# Design review: a minibinder for a bacterial DNA alkylation repair protein

The binder covers a mostly helical surface of a bacterial DNA alkylation repair protein, where aromatic and aliphatic side chains lie among charged ones. Every structure and binding effect described here is computed, with none measured.

Target sequence: MRTTIAAQLEAAIAALVPWTAEPSERLRRFASEATRPRGVWCTHLASLRQAPEQALMLLEPLKADPAPYVQDSVANWLNDASKDRPQWVTDLCARWSRESPSPATTRICQHALRTLRKGQLPKEPL

The starting minibinder has 72 residues and meets the target mainly through its second and third helices.

Starting sequence: DDDDDDDDEDEDEDEDEDDEEAALMQALLFLAAKNPKKRSKIWKALYKIFSKDLSPKEVVKELKKIIKEFAQ

This is the structural model for those sequences.
């Protein structure tokens, strides 16, 4: 049987959804960190770059995670995604900020948009 | 007053300090996707590791063991 890696990736991700509710911040961070749409393995898991929506079921529960360890991973996840899907990330961060106006969500979104923000910097160096 | 205006242009470089753990976690996702028969066992082994109070070095060692055991 010819099994697509994309279908099996979706099943593997779905199995991690309960981990996003675990007391252990290591389990919660794993769900985000393992699915980052860039990084060393991203070229082997191209569907994560092309369809970051695939992992959104893991990221939504983490949008206001109280642990900086998890917040950092989520922010980096979104920053990775913004390099290929900048509008999608911008819209997502705007939505999360409306739905969850908390310091954790603000920190995540501010860090997530750091690459796009640098593209908006003034051209004059002085 | 929030005068701490550090532009964190180097966040990608700061991520290098955690590169090994992150790469191992992504490898585990790939391994679980590539081996559907073994996926449940891979996730259960990983869950047990993170349920323990292991140091970061011990976690990296255990992740490498899982990858080695289930890689083909």
């Amino acid at each position: 049987m010819r099994t697509t890696i994309a279908a099996q990736l979706e099943a593997a991700i779905a199995a991690l959804v309960p981990w996003t509710a675990e007391p252990s911040e290591r389990l919660r961070r794993f769900a985000s960190e393992a699915t980052r749409p860039r990084g060393v393995w991203c070229t082997h898991l191209a569907s994560l770059r092309q369809a970051p929506e695939q992992a959104l079921m893991l990221l939504e529960p983490l949008k206001a995670d109280p642990a900086p360890y998890v917040q950092d991973s989520v922010a980096n996840w979104l920053n990775d995604a913004s390099k290929d899907r900048p509008q999608w990330v911008t819209d997502l961060c705007a939505r999360w900020s409306r739905e969850s106006p908390s310091p954790a969500t603000t920190r995540i979104c501010q860090h997530a948009l750091r690459t796009l923000r640098k593209g908006q910097l003034p051209k004059e160096p002085l | 007053d929030d005068d701490d205006d550090d532009d964190d242009e180097d966040e990608d470089e700061d991520e290098d300090e955690d590169d090994e753990e992150a790469a191992l976690m992504q490898a585990l996702l790939f391994l679980a996707a590539k081996n559907p028969k073994k996926r449940s066992k891979i996730w259960k082994a990983l869950y047990k590791i993170f349920s323990k109070d292991l140091s970061p070095k011990e976690v990296v060692k255990e992740l490498k063991k899982i990858i080695k055991e289930f890689a083909q």

Each round makes substitutions in the template, the best design so far. Numbered positions always belong to the binder, while names such as W41 belong to the target unless marked otherwise.

## 1. Positions 11 and 12

The substitutions are E to D at position 11, a loop residue grazing R114, and D to A at position 12, which forms a salt bridge with K83 from the second helix. The predicted effect is neutral, and the template stays. Neither new residue holds a contact, suggesting that the bridge contributes little.

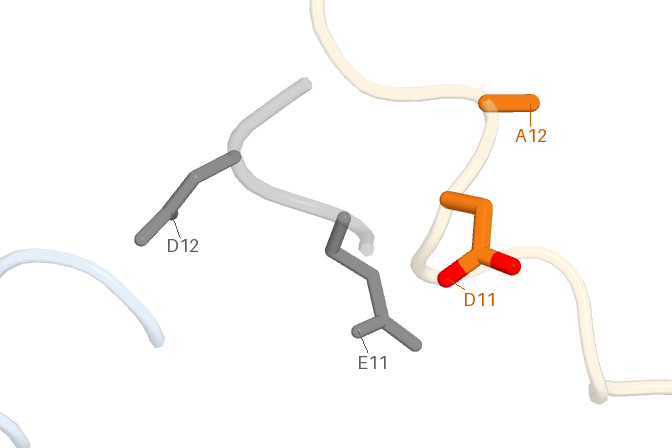
E to D at position 11 and D to A at position 12, overlaid with old side chains gray and new ones orange; target residues, blue elsewhere, are too distant to appear. These views use one predicted model apiece and draw its polar contacts as dashes; only those that persist from model to model count as bonds in the text.

## 2. Positions 21 and 32

In the second helix, E to R at position 21 accompanies A to F at position 32. The old residues lightly touch Y69 and A12, respectively. The modelled interface deteriorates. Arginine still grazes Y69, while phenylalanine lies against A15 and W19. The binder shifts, gaining packing on A12 and W19 but losing it on L9 and Q8, perhaps to accommodate the ring.

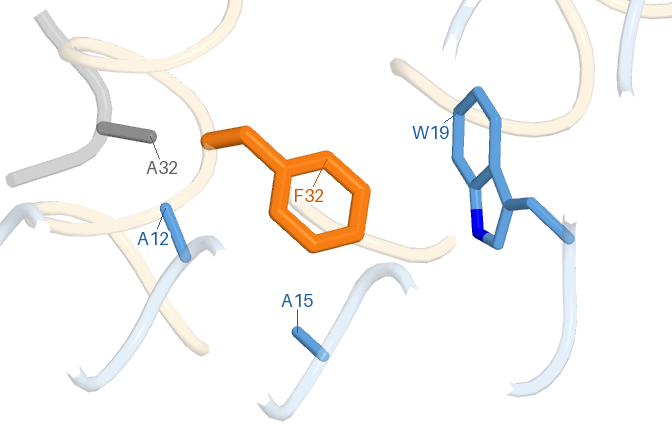
A to F at position 32, with target A12, A15 and W19.

## 3. Positions 11 and 18

This round pairs E to A at position 11, beside R114, with D to S at position 18, which has no lasting contact. Predicted binding is essentially unchanged. Neither replacement engages the target, so these acidic groups appear dispensable.

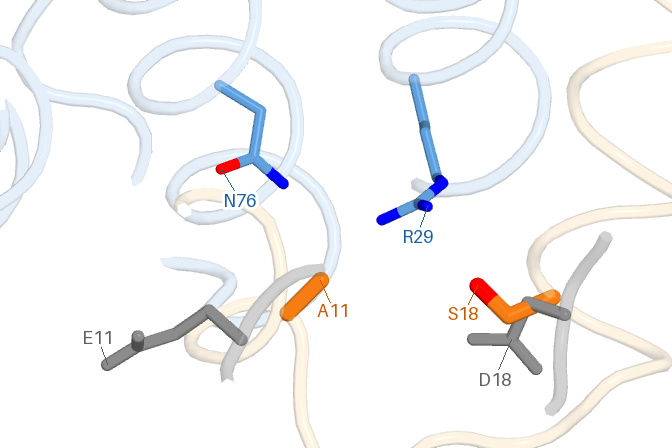
Overlay of E to A at position 11 and D to S at position 18, with target R29 and N76.

## 4. Positions 15 and 25

E to A at position 15 replaces the salt-bridge partner of R114, and M to E at position 25 replaces a side chain packed against target F30, E33 and A34. The modelled interface is about as good as before, and the template stays.

The R114 bridge disappears, but the new glutamate pairs with R29 and still meets F30. As the pose shifts, W41 trades contact with positions 23 and 27 for position 33. Gains and losses may cancel.

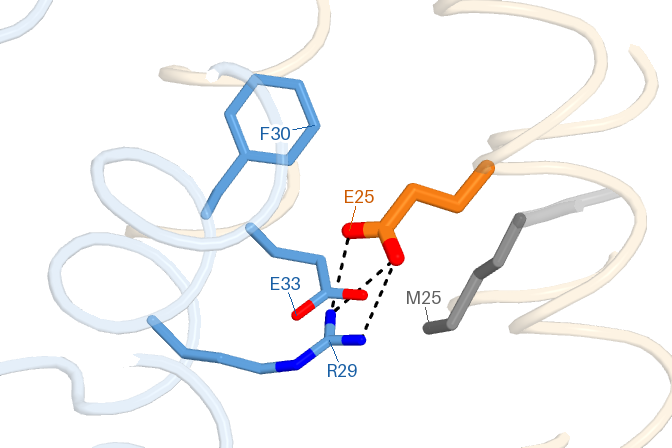
Overlay of M to E at position 25, with target R29, F30 and E33.

## 5. Positions 25 and 36

M to W at position 25 comes with P to L at position 36. The methionine rests on target F30, E33 and A34, and the proline, in the third helix, on Q8. The predicted effect is strongly negative. No reliable pose emerges, so contacts cannot explain the loss or assign it to either substitution.

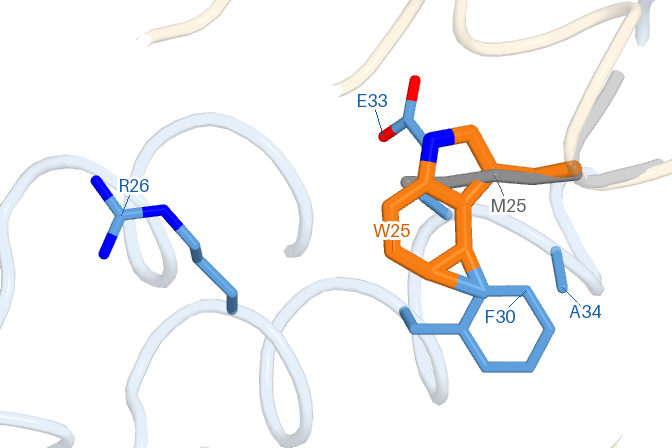
M to W at position 25, with target R26, F30, E33 and A34.

## 6. Positions 30 and 43

F to Y at position 30 alters a ring lying against W41, H44 and L45. W to L at position 43 replaces one that meets target A12, L16 and F30 and hydrogen-bonds to the A12 backbone. The pair is predicted to boost binding and enters the template.

Tyrosine packs against I5 and H44, while leucine only brushes A15, L16 and W19. Position 29 exchanges L9 for L16. The smaller leucine may let the helices settle differently, but neither substitution is tested alone.

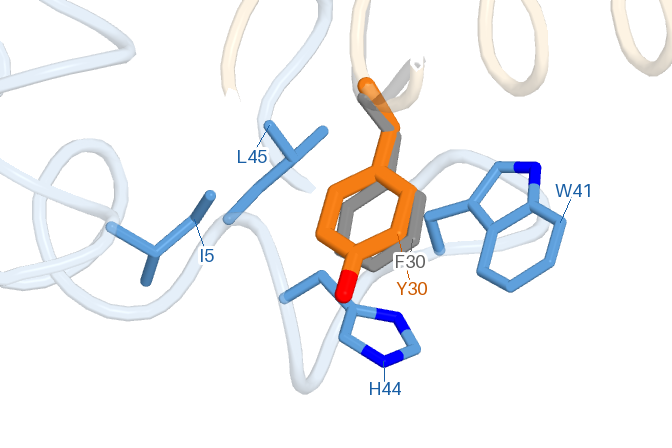
F to Y at position 30, with target I5, W41, H44 and L45.

## 7. Positions 4 and 29

The substitutions are D to A at position 4, whose backbone hydrogen-bonds to K118 from the first helix, and L to F at position 29, which contacts L16 and A34. The modelled interface improves, and both carry forward.

Alanine has no steady partner, whereas phenylalanine spans L9, A12, I13, L16, A34 and T35. Fuller occupation of this largely nonpolar patch is a plausible reason, though a contribution from position 4 cannot be excluded.

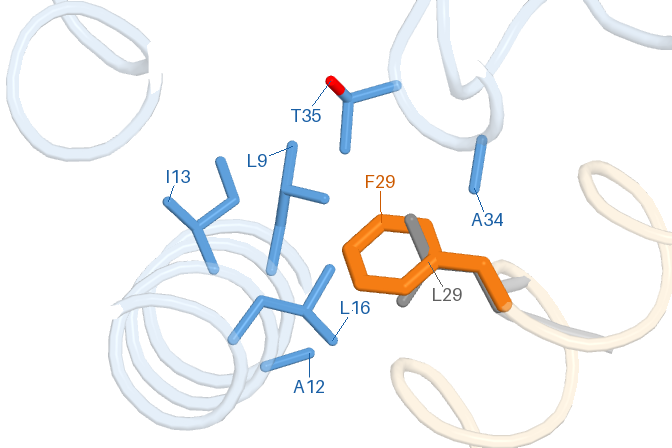
L to F at position 29, with target L9, A12, I13, L16, A34 and T35.

## 8. Positions 10 and 36

D to L at position 10, a loop site without stable contacts, joins P to S at position 36, which now only skims Q8. Predicted binding holds level, and neither is kept. Leucine finds no partner and serine still skims Q8. Position 34 gains a backbone hydrogen bond to Q8 and position 46 gains packing on W19, without evident benefit.

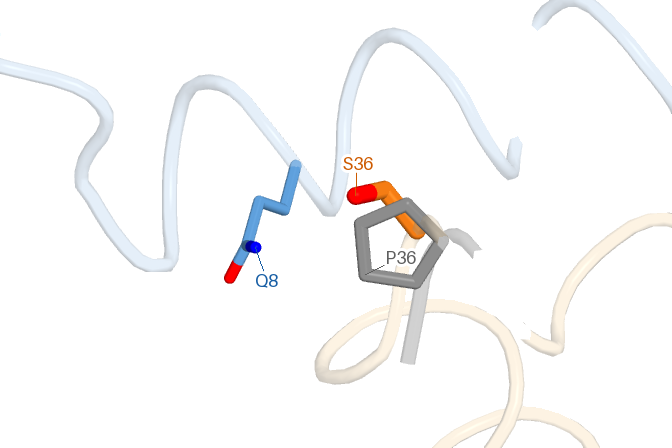
P to S at position 36, with target Q8.

## 9. Positions 22 and 27

Two second-helix alanines change: A to S at position 22, which rests against E33, and A to Q at position 27, now without a steady contact. The predicted effect is positive, and this design becomes the template.

Serine keeps the packing and hydrogen-bonds to E33 and R38, while glutamine reaches W41. A hydroxyl can both donate and accept hydrogen bonds, which probably suits these oppositely charged neighbours. Either substitution, or both, could supply the gain.

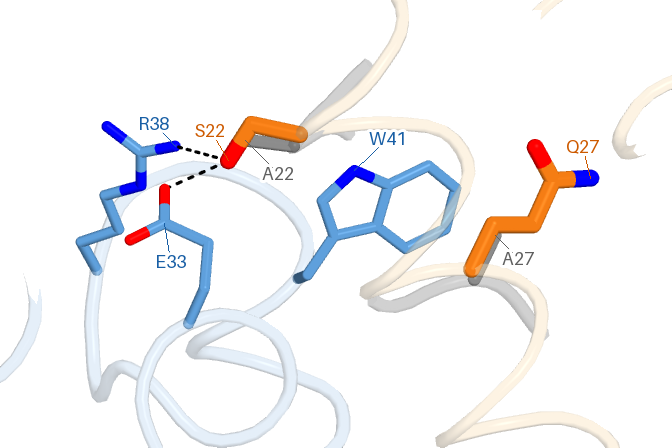
A to S at position 22 and A to Q at position 27, with target E33, R38 and W41.

## 10. Positions 50 and 54

F to Q at position 50 replaces a third-helix residue that packs against target R26, L27 and F30 and makes a backbone hydrogen bond to S24. L to N at position 54 alters a loop residue grazing R26. Together they are predicted to diminish binding sharply.

Glutamine retains only L27 and F30, and asparagine still grazes R26. A polar amide is probably a poor replacement for the ring's nonpolar surface.

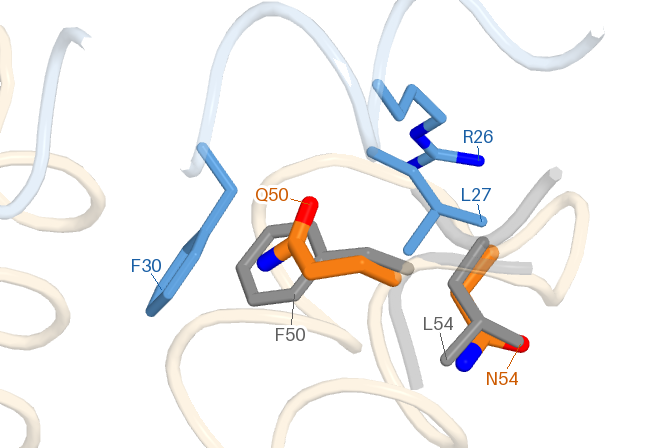
F to Q at position 50 and L to N at position 54, with target R26, L27 and F30.

## 11. Positions 25 and 47

M to Q at position 25, over target F30, E33 and A34, accompanies Y to H at position 47, which packs against W19, E22 and L27 and hydrogen-bonds to E22. The predicted effect is negligible, leaving the template in place. Glutamine keeps F30 and A34. Histidine keeps W19, L27 and the hydrogen bond, apparently doing most of tyrosine's job.

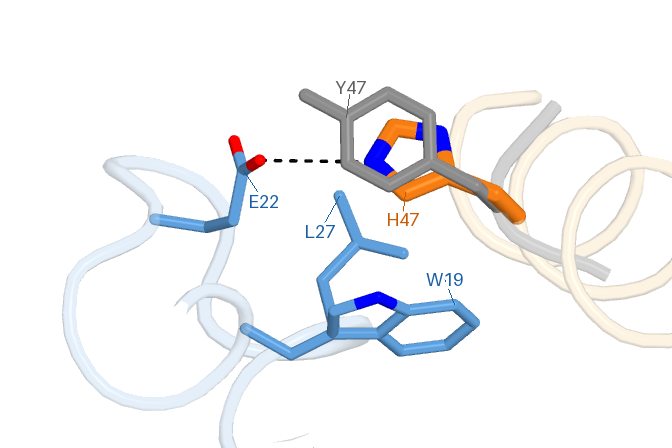
Y to H at position 47, with target W19, E22 and L27.

## 12. Positions 22 and 26

S to D at position 22 changes the hydrogen-bond partner of E33 and R38. Q to E at position 26 changes a residue that bonds to the E33 backbone and lies against A34 and W41. The modelled interface deteriorates severely.

The pose shifts, and aspartate forms a salt bridge with R38 but sits close to the negative E33. Glutamate keeps its packing but loses the backbone bond, consistent with losing the amide donor. Both repulsion and that loss may matter.

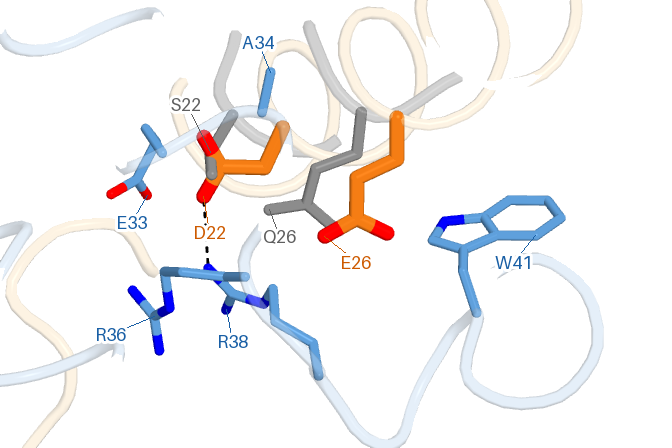
S to D at position 22 and Q to E at position 26, with target E33, A34, R36, R38 and W41.

## 13. Positions 46 and 50

L to I at position 46, against target W19 and F30, is paired with F to L at position 50, against R26, L27 and F30. Predicted binding stays much the same, and the template stands. Both retain their packing partners, although hydrogen bonds from position 50 to S24 and position 26 to E33 lapse. Position 50 seems to need hydrophobic bulk more than aromaticity.

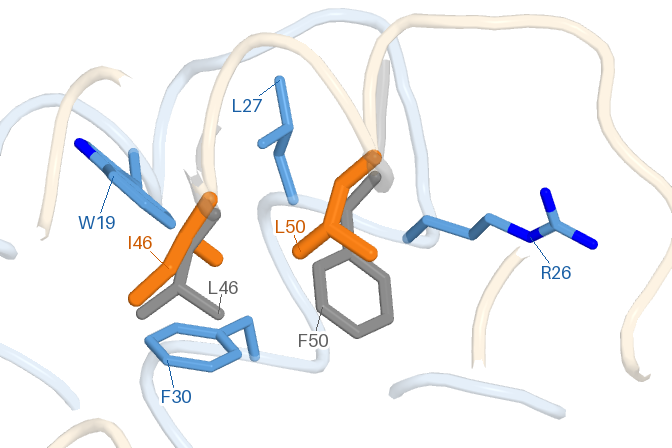
L to I at position 46 and F to L at position 50, with target W19, R26, L27 and F30.

## 14. Positions 33 and 47

A to L at position 33 enlarges a residue brushing Q8, L9 and A12, while Y to Q at position 47 replaces the ring beside W19, E22 and L27. The predicted effect is heavily negative.

The binder adopts a different pose, with leucine on A12 and W41. Glutamine holds E22 but loses W19 and L27. Crowding at position 33, lost ring packing, or both may be responsible.

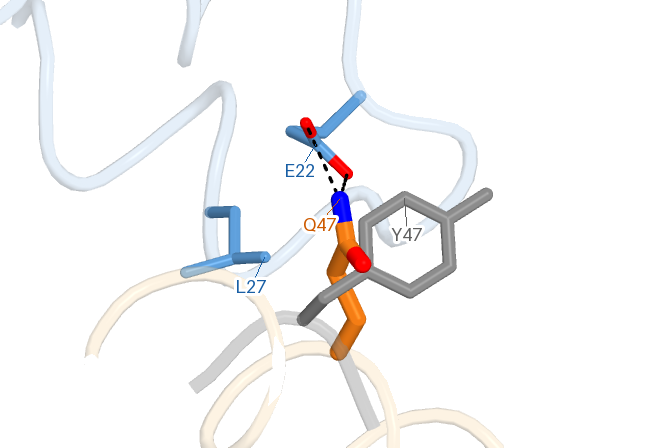
Overlay of Y to Q at position 47, with target E22 and L27.

## 15. Positions 34 and 47

K to M at position 34, which grazes Q8, comes with Y to H at position 47, the partner of W19, E22 and L27. The modelled interface neither improves nor deteriorates appreciably, and neither substitution is retained. Methionine reaches I5, while histidine again preserves W19 and L27 packing and the E22 hydrogen bond, suggesting that a smaller polar ring suffices.

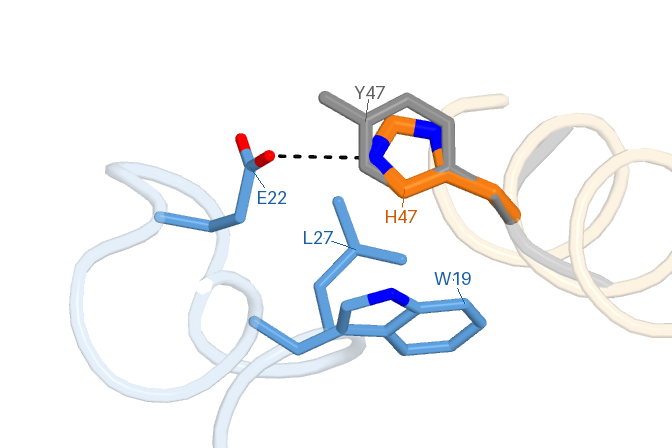
Y to H at position 47, beside target W19, E22 and L27.

## 16. Positions 8 and 47

D to F at position 8, an unengaged first-helix site, joins Y to H at position 47, where tyrosine meets W19, E22 and L27. The predicted effect is neutral, so the template stays. Histidine behaves as before, and position 26 loses its E33 bond. Phenylalanine merely brushes K118, probably burying little surface.

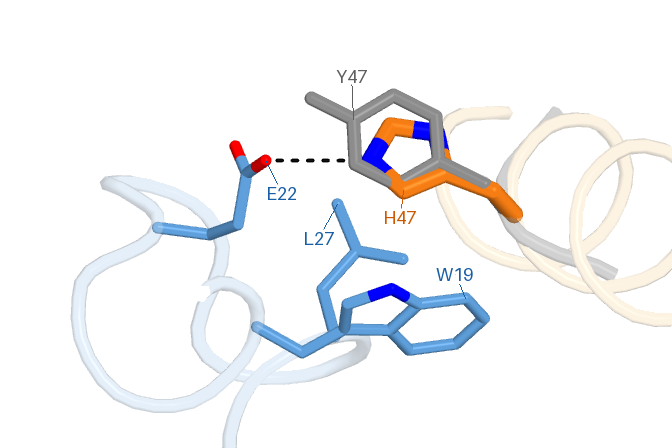
Y to H at position 47, among target W19, E22 and L27.

## 17. Positions 21 and 50

E to Q at position 21, now without a stable contact, accompanies F to Q at position 50, which engages target S24, R26, L27 and F30. This is predicted to diminish binding greatly.

Position 21 stays unengaged. Binder Q50 packs only against target F30 and makes a backbone hydrogen bond to R26, while a shifted pose costs contacts at positions 22 and 26. Together with round 10, this points to glutamine at position 50 as the likely cause.

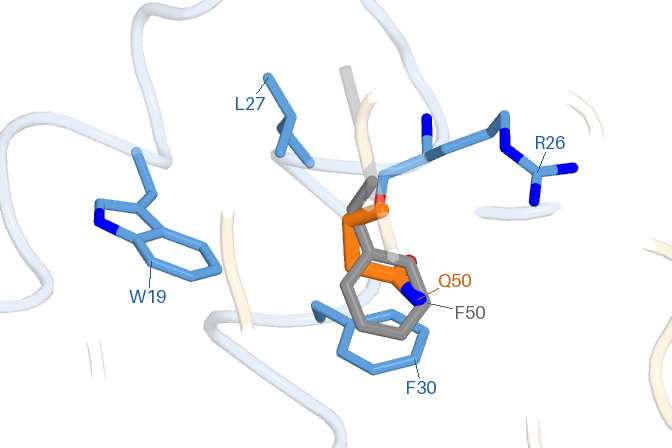
F to Q at position 50, with target W19, R26, L27 and F30.

## The final design and what the predictions favor

The best design is the template from round 9, combining the substitutions of rounds 6, 7 and 9. Its interface is confidently modelled, and its predicted binding is far better than the start's.

Final sequence: DDDADDDDEDEDEDEDEDDEESALMQQLFYLAAKNPKKRSKILKALYKIFSKDLSPKEVVKELKKIIKEFAQ

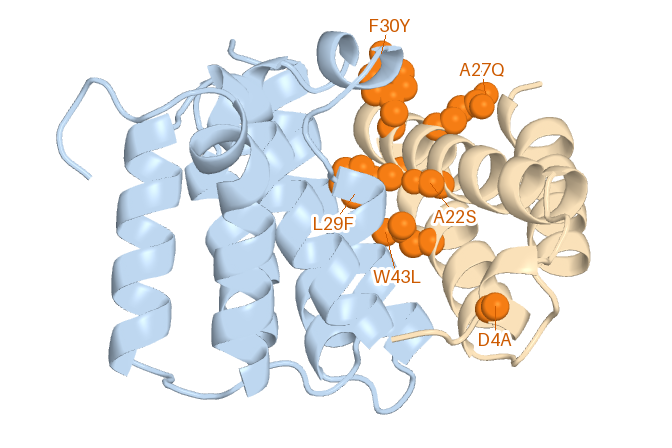
The final complex, with the target pale blue, the binder pale orange and substituted side chains as orange spheres.

On the second helix, the predictions favor phenylalanine at position 29 over the patch around L9 and L16, serine at 22 beside E33 and R38, and glutamines at 26 and 27 against W41. Tyrosine at 30, beside H44, is favored together with leucine at 43. Position 25 accepts flexible methionine, glutamine or glutamate.

On the third helix, they favor leucine or isoleucine at 46 and phenylalanine or leucine at 50, covering target F30. Position 47 suits a hydrogen-bonding ring that reaches W19, E22 and L27. The acidic N-terminal stretch seems to contribute little.

Above all, the predictions argue against glutamine at 50 and against acids at 22 and 26 together. Bulky residues at 25, 32 or 33 and loss of the ring at 47 also warrant caution, although each is tested only alongside another substitution.